Target, DUF6894 domain-containing protein from Hyphomicrobiales: MPRYFFHARVDGDLIPDREGFELRDADQAWRAATAVAVDLVEGESAGVALSIVIVVDDGAGNIVLEMPVSEAIASLDCPPRSN
Binder, the starting nanobody: QVQLQESGGGLVQAGGSLRLSCAASERASLFKNMGWFRQGPGKEREFAAAINWKDGTTYYADSVKGRFTISRDNDKNTVYLQMNSLKPDDTAVYYCAAAIYAIGRSPSNELSYNYWGQGTQVTVSS

In silico complex, binder last:
Amino acid sequence: MPRYFFHARVDGDLIPDREGFELRDADQAWRAATAVAVDLVEGESAGVALSIVIVVDDGAGNIVLEMPVSEAIASLDCPPRSN
Amino acid sequence: QVQLQESGGGLVQAGGSLRLSCAASERASLFKNMGWFRQGPGKEREFAAAINWKDGTTYYADSVKGRFTISRDNDKNTVYLQMNSLKPDDTAVYYCAAAIYAIGRSPSNELSYNYWGQGTQVTVSS
């Protein structure tokens, strides 16, 4: 099972994820990144968290996705599907 | 740049007490968990204690449970480790650590932590 790493880019600094998650595929990695984004905006960190970008790699140097926290939170409102 | 600075280490007699502090220089509003790990002479680094900053839940290694108490002061971006009934086996370098993620992570796993201090020496003499 592949392992994906969920780094955080904060003010241009990359904060590495050293543990990662074993996930079935990139689709599950996308869902996990969304869950991380929700966790980041909870509590007193919400304002700072909206400027963070989650950078997911596959442990082989390939970036699988980059997810701005603000876009992840906006997608949970599901506005594209309501039109 | 985030820096964690430990303090409060030193030499103490068996049965004594010490209080360790760890202060964060910036970005502490992102922290979800903070914890303490320790590395004794000739040993691998091991988990000692952790606290969840959101709900205050504490976690302890069995070897320190009942003797160590972790606490926090979010206004000062500081975590504390009160160490009572110290034993020679508690001699170690104690490292403060902070994690920005909580989901899917174990507070006792050192790989879950994104930031680390430089360590403070605690020596317990018999």
């Amino acid at each position: 099972m592949p392992r994906y790493f969920f780094h955080a880019r904060v003010d241009g600094d990359l904060i590495p994820d050293r543990e990662g998650f074993e996930l079935r595929d990139a689709d599950q990695a996308w869902r996990a990144a969304t869950a991380v984004a929700v966790d980041l905006v909870e509590g007193e960190s919400a304002g700072v968290a909206l400027s963070i970008v989650i950078v997911v790699d596959d442990g082989a140097g390939n970036i699988v996705l980059e997810m701005p926290v603000s876009e992840a939170i906006a997608s949970l409102d599901c506005p594209p599907r309501s039109n | 740049q985030v820096q964690l600075q430990e303090s409060g280490g030193g030499l103490v007699q068996a049965g004594g007490s010490l209080r360790l502090s760890c202060a964060a220089s910036e970005r502490a509003s992102l922290f979800k968990n903070m914890g303490w790990f320790r590395q004794g002479p000739g040993k691998e680094r091991e988990f000692a204690a952790a606290i969840n900053w959101k709900d205050g839940t504490t976690y302890y290694a069995d070897s320190v449970k009942g003797r160590f108490t972790i606490s926090r002061d979010n206004d000062k971006n500081t975590v504390y480790l009160q160490m009572n009934s110290l034993k020679p086996d508690d001699t170690a370098v104690y490292y403060c650590a902070a994690a920005i993620y909580a989901i899917g992570r174990s507070p006792s796993n050192e790989l879950s932590y994104n930031y680390w201090g430089q360590g403070t020496q605690v020596t317990v003499s018999s």

Both chains are numbered sequentially from their first residue, so the nanobody numbers do not follow an antibody scheme. Every structure and every change in binding described here is a computational model's prediction; none has been observed in an experiment.

The site on the target combines greasy and acidic surface. Val10 and Ile15 on strands, and Ala35, Val36, Leu40 and Val48 on helices, offer hydrophobic contact. Around them lie Asp11, Asp13, Asp17, Glu19, Asp39 and Glu42, all negatively charged.

The nanobody meets this surface mainly with CDR1 and CDR3. In CDR1, Arg27 pairs with the target's Asp11 and Asp13, Leu30 sits against Val10, Val48 and Ile52, and Lys32 reaches Asp39, Glu42 and Ser45. Lys54 in CDR2 forms a salt bridge with Glu42. In CDR3, Tyr101 and Ile103 cover the helix, Arg105 pairs with Asp17 and Glu19, and Ile100, Asn114 and Tyr115 gather around Ile15.

### Variant 1: positions 102, 104 and 114

Alanine 102 to asparagine, glycine 104 to tryptophan and asparagine 114 to valine, all in CDR3, are together predicted to bind far more loosely than the running best, here the starting design, which is kept. Before the change, Ala102 makes a backbone hydrogen bond to the target's Asp39, Gly104 only grazes Phe21, and Asn114 rests on Ile15 and hydrogen-bonds to the backbone of Pro16. Afterwards the model cannot place the new side chains reliably, so the contacts offer no explanation. Bulk at 104 may be hard to accommodate, but the mutations were not separated.

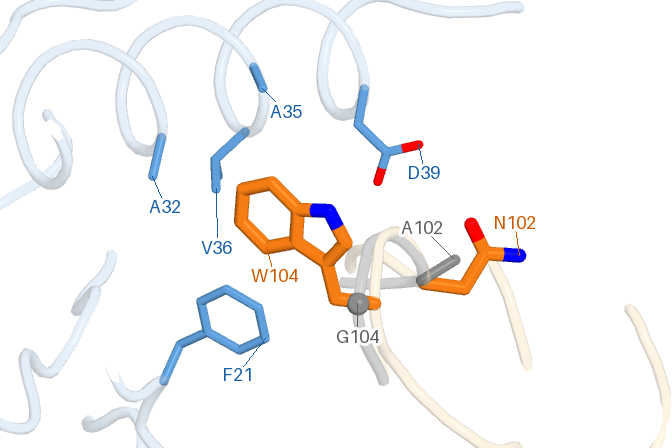
Gly104 to tryptophan and Ala102 to asparagine, old side chains gray and new ones orange, near the target's Phe21, Ala32, Ala35, Val36 and Asp39 in blue. Throughout, dashed lines are the polar contacts of just the one model drawn; the text counts only contacts that most of the models share.

### Variant 2: position 27

Should arginine 27 to lysine be adopted, the target is predicted to be held more tightly, and the mutation enters the running best. In CDR1, Arg27 touches Val10, hydrogen-bonds to its backbone, and pairs with the target's Asp11 and Asp13. Lys27 keeps the Asp11 salt bridge and the Val10 contact, adds Val48, and gives up the rest. Lysine preserves the positive charge that suits this acidic corner, but the contacts do not show why it should do better than arginine.

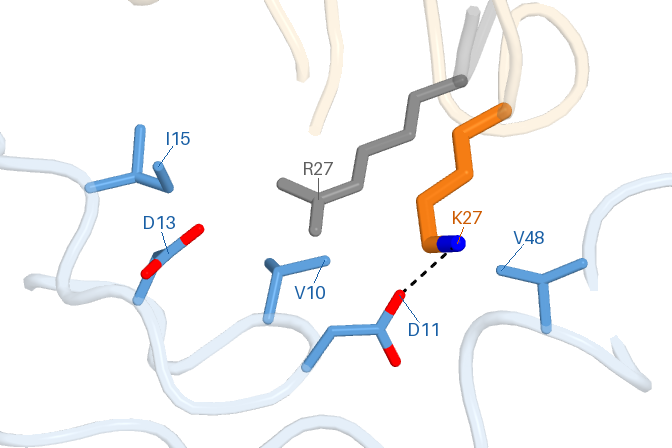
Arg27 to lysine beside the target's Val10, Asp11, Asp13, Ile15 and Val48.

### Variant 3: positions 27, 53 and 99

With lysine 27 returned to arginine, tryptophan 53 to leucine and alanine 99 to methionine, the binder is again predicted to bind more tightly, and all three mutations are carried forward. Arg27 recovers its links to the target's Asp13 and the Val10 backbone. Neither position 53, in CDR2, nor position 99, in CDR3, has a steady target contact before or after. Elsewhere, Tyr101 gains a hydrogen bond to Asp17 and contact with Phe21.

The running best now differs from the starting design only at 53 and 99, so that pair accounts for the predicted gain over the start. The effect is presumably indirect, and the two cannot be ranked against each other.

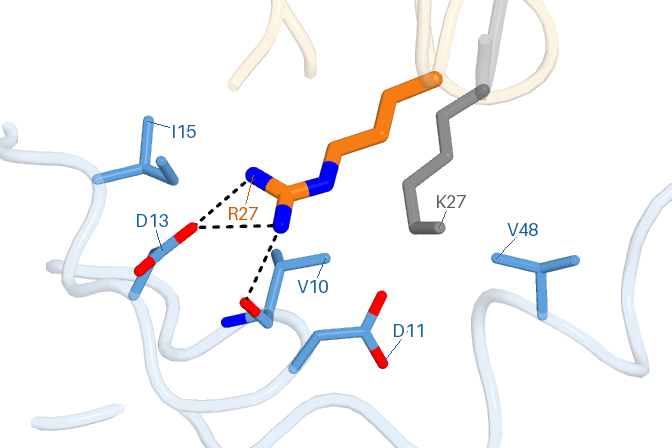
Lys27 to arginine beside the target's Val10, Asp11, Asp13, Ile15 and Val48.

### Variant 4: positions 104, 111 and 112

It is glycine 104 to aspartate, leucine 111 to phenylalanine and serine 112 to leucine, all in CDR3, whose combined consequences are considered here: predicted binding worsens greatly, and the running best stays. Leu111 had rested on the target's Arg18 and Glu19, which Phe111 only brushes. Ser112 had hydrogen-bonded to Glu19; Leu112 merely lies against it. A likely contributor is that leucine's side chain cannot hydrogen-bond to the acidic Glu19. Ile103 also loses its contacts with Asp39, and no single mutation can be blamed.

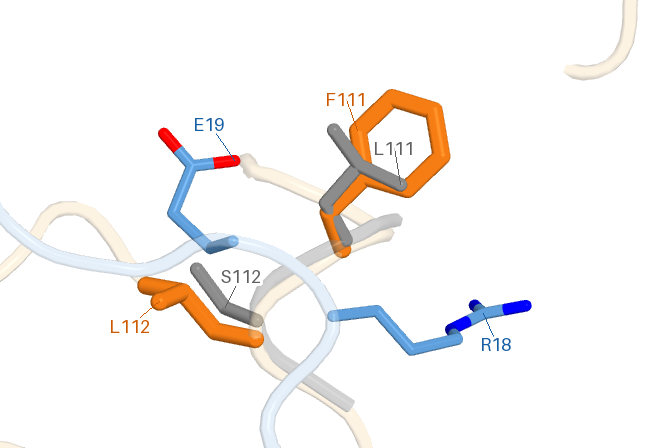
Leu111 to phenylalanine and Ser112 to leucine at the target's Arg18 and Glu19.

### Variant 5: position 101

Tyrosine 101 to aspartate is predicted to be indistinguishable from the running best, which is left unchanged. In CDR3, Tyr101 hydrogen-bonds to the target's Asp17 and the backbone of Phe6, and covers Phe21, Val36, Asp39 and Leu40. Asp101 keeps only Val36. Meanwhile the binder's Lys32 forms a salt bridge with the target's Asp39, which may offset part of the loss.

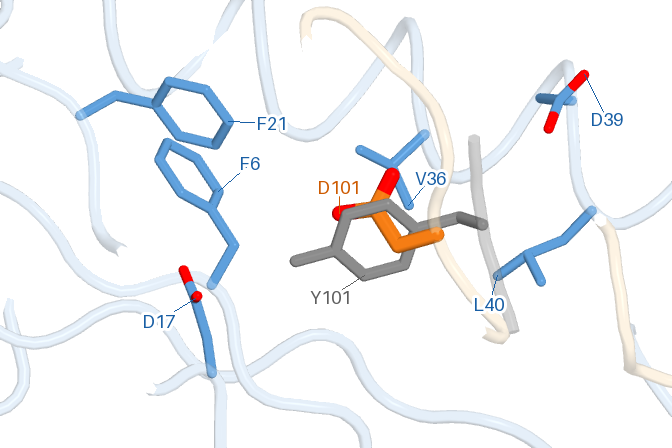
Tyr101 to aspartate among the target's Phe6, Asp17, Phe21, Val36, Asp39 and Leu40.

### Variant 6: position 109

Should asparagine 109 to phenylalanine be adopted, the target is predicted to be held about equally tightly; the mutation is not carried forward. In CDR3, Asn109 hydrogen-bonds to the target's Glu19, whereas Phe109 lies against the same residue. The exchange of polar for nonpolar contact may be tolerated because Arg105, Leu111 and Ser112 also engage Glu19.

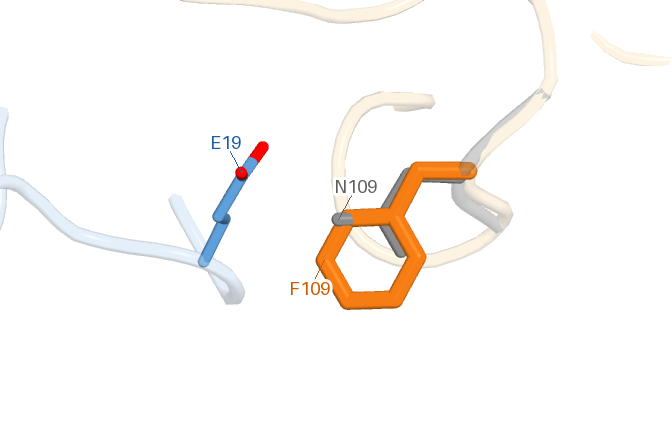
Asn109 to phenylalanine at the target's Glu19.

### Variant 7: positions 101, 105 and 114

With tyrosine 101 to phenylalanine, arginine 105 to proline and asparagine 114 to serine, all in CDR3, the binder is predicted to bind far less tightly, and the running best stands. Phe101 covers the target's Phe6, Ala8 and Val36 but loses tyrosine's hydrogen bonds. Arg105 had paired with Asp17 and Glu19 and covered Phe21; Pro105 has no steady contact. Ser114 only skims Ile15 and Pro16. Loss of the positive charge at 105, facing two acids, is a plausible major cause, though the variant does not isolate it.

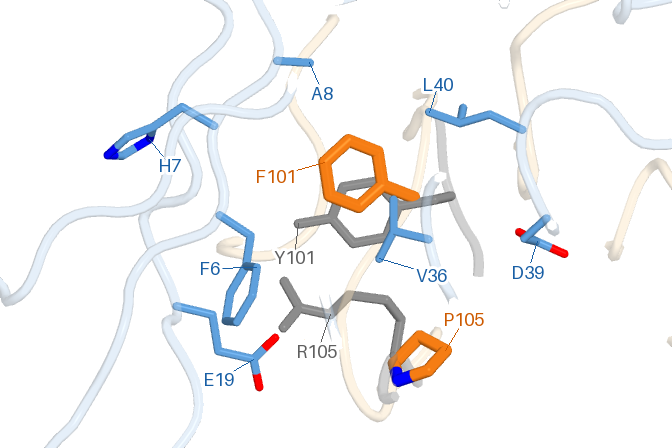
Tyr101 to phenylalanine and Arg105 to proline near the target's Phe6, His7, Ala8, Glu19, Val36, Asp39 and Leu40.

### Variant 8: positions 100, 104 and 114

It is isoleucine 100 to valine, glycine 104 to valine and asparagine 114 to serine, again all in CDR3, that are tested together here: predicted binding worsens greatly, and nothing is adopted. Locally the contacts look respectable. Val100 sits on the target's Ile15, Val104 reaches Phe21, and Ser114 keeps the hydrogen bond to the Pro16 backbone while losing Ile15. Farther away, Lys54 loses its salt bridge with Glu42 and Tyr101 leaves Phe21. These losses may contribute, but the contacts do not fully explain so large a drop.

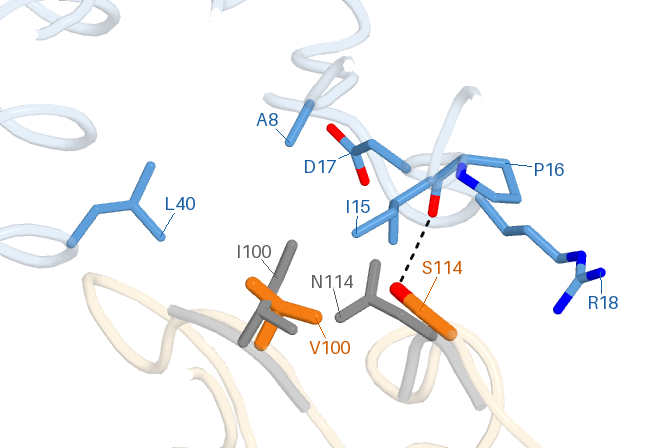
Asn114 to serine and Ile100 to valine near the target's Ala8, Ile15, Pro16, Asp17, Arg18 and Leu40.

### Variant 9: position 101

Tyrosine 101 to leucine is predicted to be looser than the running best, which is retained. Leu101 still covers the target's Phe21 and Val36, but loses Asp39, Leu40 and the hydrogen bonds to Asp17 and the Phe6 backbone. Leucine's side chain is purely hydrophobic, so it probably cannot serve the polar part of this pocket. Unlike in the aspartate variant, Lys32 gains no compensating salt bridge.

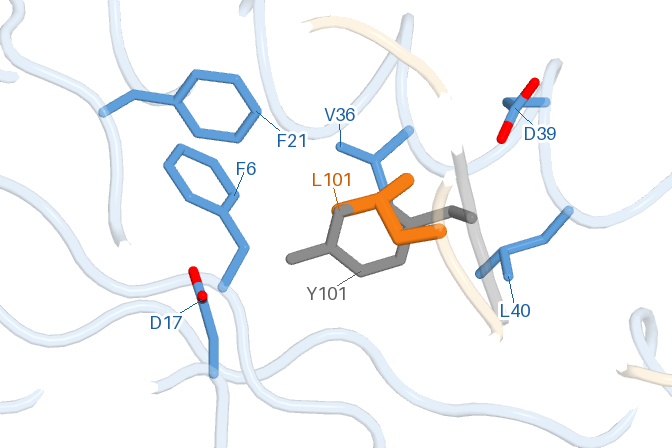
Tyr101 to leucine among the target's Phe6, Asp17, Phe21, Val36, Asp39 and Leu40.

### Variant 10: position 115

Should tyrosine 115 to phenylalanine be adopted, the target is predicted to be held more tightly, and the mutation joins the running best. At the end of CDR3, both side chains rest on the target's Ile15. Phenylalanine lacks tyrosine's hydroxyl, and the less polar ring may suit this greasy neighbor better. The listed contacts show no gain, and Lys32 even loses a hydrogen bond to the Asp39 backbone.

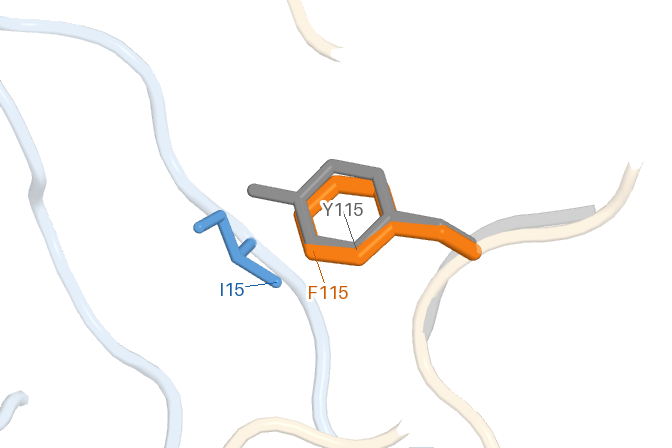
Tyr115 to phenylalanine at the target's Ile15.

### Variant 11: position 101

With tyrosine 101 to aspartate, now made beside Phe115, the binder is predicted to bind just as tightly, and the running best is unchanged. Asp101 again keeps only the target's Val36. Lys32 shifts toward Asp39, touching it and hydrogen-bonding to its backbone, while losing Ser45. As before, attraction between Lys32 and this acidic neighborhood may compensate for the missing ring.

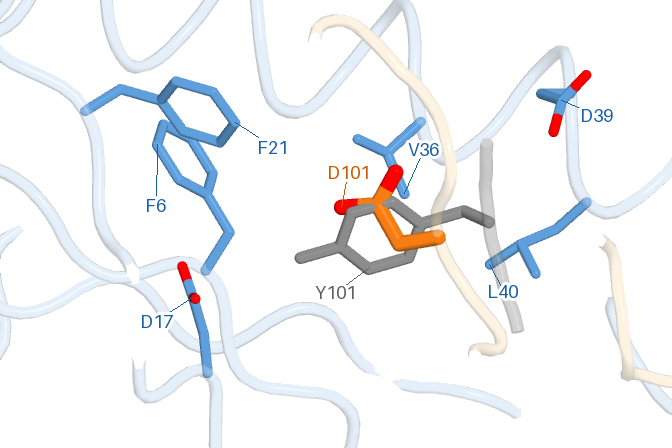
Tyr101 to aspartate, in the Phe115 background, among the target's Phe6, Asp17, Phe21, Val36, Asp39 and Leu40.

### Variant 12: positions 29, 30 and 101

It is serine 29 to aspartate and leucine 30 to valine in CDR1, with tyrosine 101 to glutamine in CDR3, that are combined here: predicted binding worsens greatly, and the running best remains. Asp29 makes a backbone hydrogen bond to the target's Ser45. Leu30 had filled the space by Val10, Val48 and Ile52, while Val30 only grazes Ser45 and Val48. Gln101 retains just Val36. The smaller valine probably covers the greasy patch less well, but its share of the loss is unknown.

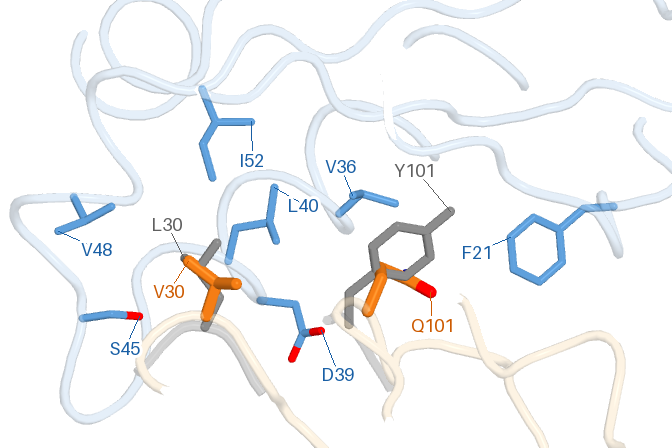
Tyr101 to glutamine and Leu30 to valine near the target's Phe21, Val36, Asp39, Leu40, Ser45, Val48 and Ile52.

### Variant 13: positions 27, 32 and 100

Arginine 27 to leucine and lysine 32 to asparagine in CDR1, with isoleucine 100 to methionine in CDR3, are together predicted to be looser than the running best, which stays. Leu27 touches only the target's Val10, without the salt bridges to Asp11 and Asp13. Asn32 loses Leu40 and Ser45. Met100 broadens its contact to Ala8, Ile15 and Leu40, evidently without making up the difference. Removing two positive charges from an acidic site is the likeliest reason.

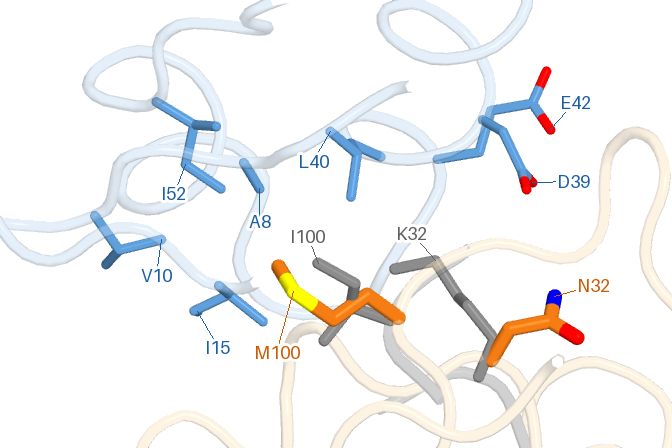
Ile100 to methionine and Lys32 to asparagine near the target's Ala8, Val10, Ile15, Asp39, Leu40, Glu42 and Ile52.

### Variant 14: positions 29, 105 and 115

Should serine 29 to tyrosine, arginine 105 to glycine and phenylalanine 115 to tyrosine be adopted together, the target is predicted to be held far more weakly; none is kept. Tyr29 gains contact with the target's Ser45 and Val48, and Tyr115 still rests on Ile15. Gly105, however, merely grazes Glu19, where Arg105 had paired with Asp17 and Glu19 and covered Phe21. Glycine has no side chain to replace that charge, a probable but unisolated cause.

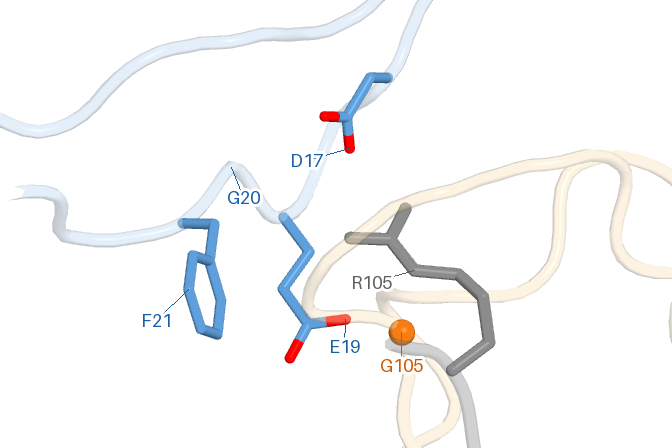
Arg105 to glycine near the target's Asp17, Glu19, Gly20 and Phe21.

### Variant 15: positions 100, 104 and 115

With isoleucine 100 to asparagine, glycine 104 to alanine and phenylalanine 115 to leucine, all in CDR3, the binder is predicted to bind far less tightly, and the running best holds its place. Ile100 and Phe115 had both rested on the target's Ile15. Asn100 moves to Leu40, and Leu115 has no steady contact. Ala104 grazes Glu19 and Phe21 just as glycine did. Lost hydrophobic cover over Ile15 probably matters, although Arg27 also loses its salt bridge with Asp13.

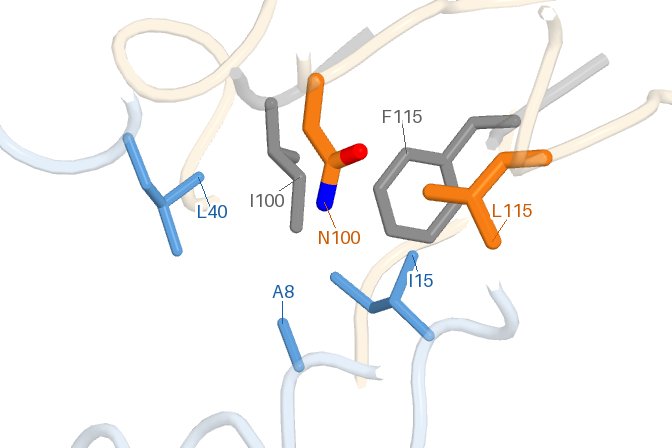
Ile100 to asparagine and Phe115 to leucine near the target's Ala8, Ile15 and Leu40.

### Variant 16: positions 32, 103 and 115

It is lysine 32 to arginine in CDR1, with isoleucine 103 to leucine and phenylalanine 115 to tyrosine in CDR3, that are examined together here: predicted binding worsens greatly, and the running best is not replaced. Arg32 forms a salt bridge with the target's Asp39 but loses Leu40 and Ser45. Leu103 still covers Ala35, Val36 and Asp39, without the backbone hydrogen bond to Asp39. Tyr115 stays on Ile15. These modest changes do not explain the size of the loss.

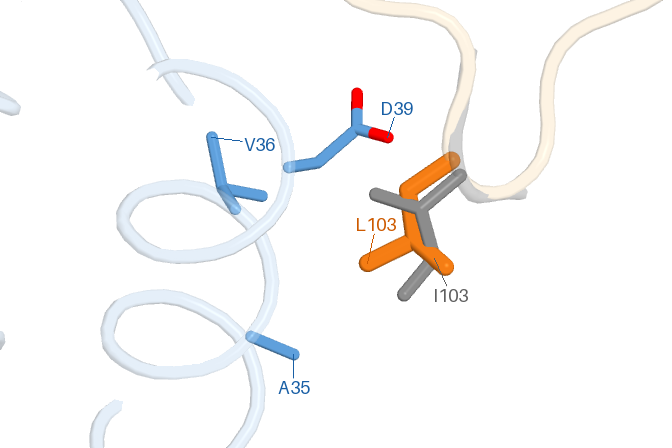
Ile103 to leucine at the target's Ala35, Val36 and Asp39.

### The resulting design

The best design overall is the one reached with phenylalanine 115. It differs from the start by tryptophan 53 to leucine, alanine 99 to methionine and tyrosine 115 to phenylalanine, and is predicted to bind far more tightly than the starting nanobody.

Final binder: QVQLQESGGGLVQAGGSLRLSCAASERASLFKNMGWFRQGPGKEREFAAAINLKDGTTYYADSVKGRFTISRDNDKNTVYLQMNSLKPDDTAVYYCAAMIYAIGRSPSNELSYNFWGQGTQVTVSS

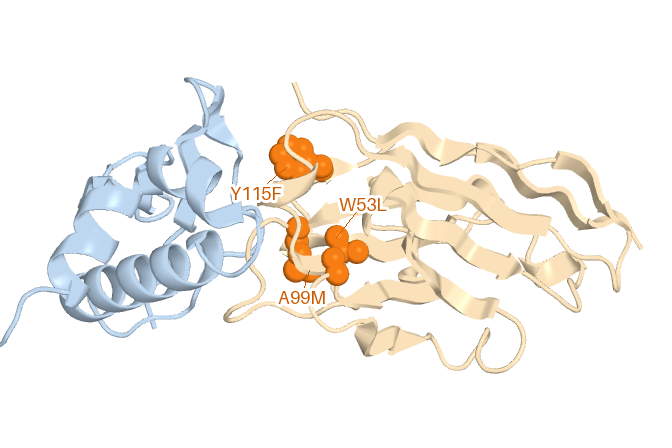
The whole final complex, target pale blue and nanobody pale orange, with the side chains that differ from the start as orange spheres.

### What this target wants from a binder

The predictions favor positive charge facing the target's acids. At 27, arginine and lysine both serve, with no settled preference. Lys32 and Arg105 look worth keeping: every variant that replaced either was predicted to be worse, though always alongside other mutations. Lys54 pairs with Glu42 but was never changed.

Around Ile15, the predictions favor hydrophobic side chains: phenylalanine at 115, which beat tyrosine when tested alone, and isoleucine at 100. Leu30 and Ile103 cover the neighboring greasy surface, and their replacements appeared only in losing combinations.

Position 101 accepts tyrosine or aspartate about equally, but not leucine. Position 109 tolerates asparagine or phenylalanine. Leucine 53 and methionine 99 help as a pair without touching the target, a reminder that useful mutations can lie outside the contacts.

Best avoided, with the doubt that grouped mutations leave, are neutral replacements for Arg105, any substitution tried at Gly104, and changes to Asn114, whose contacts with Ile15 and the Pro16 backbone were disturbed only in variants predicted to be far worse.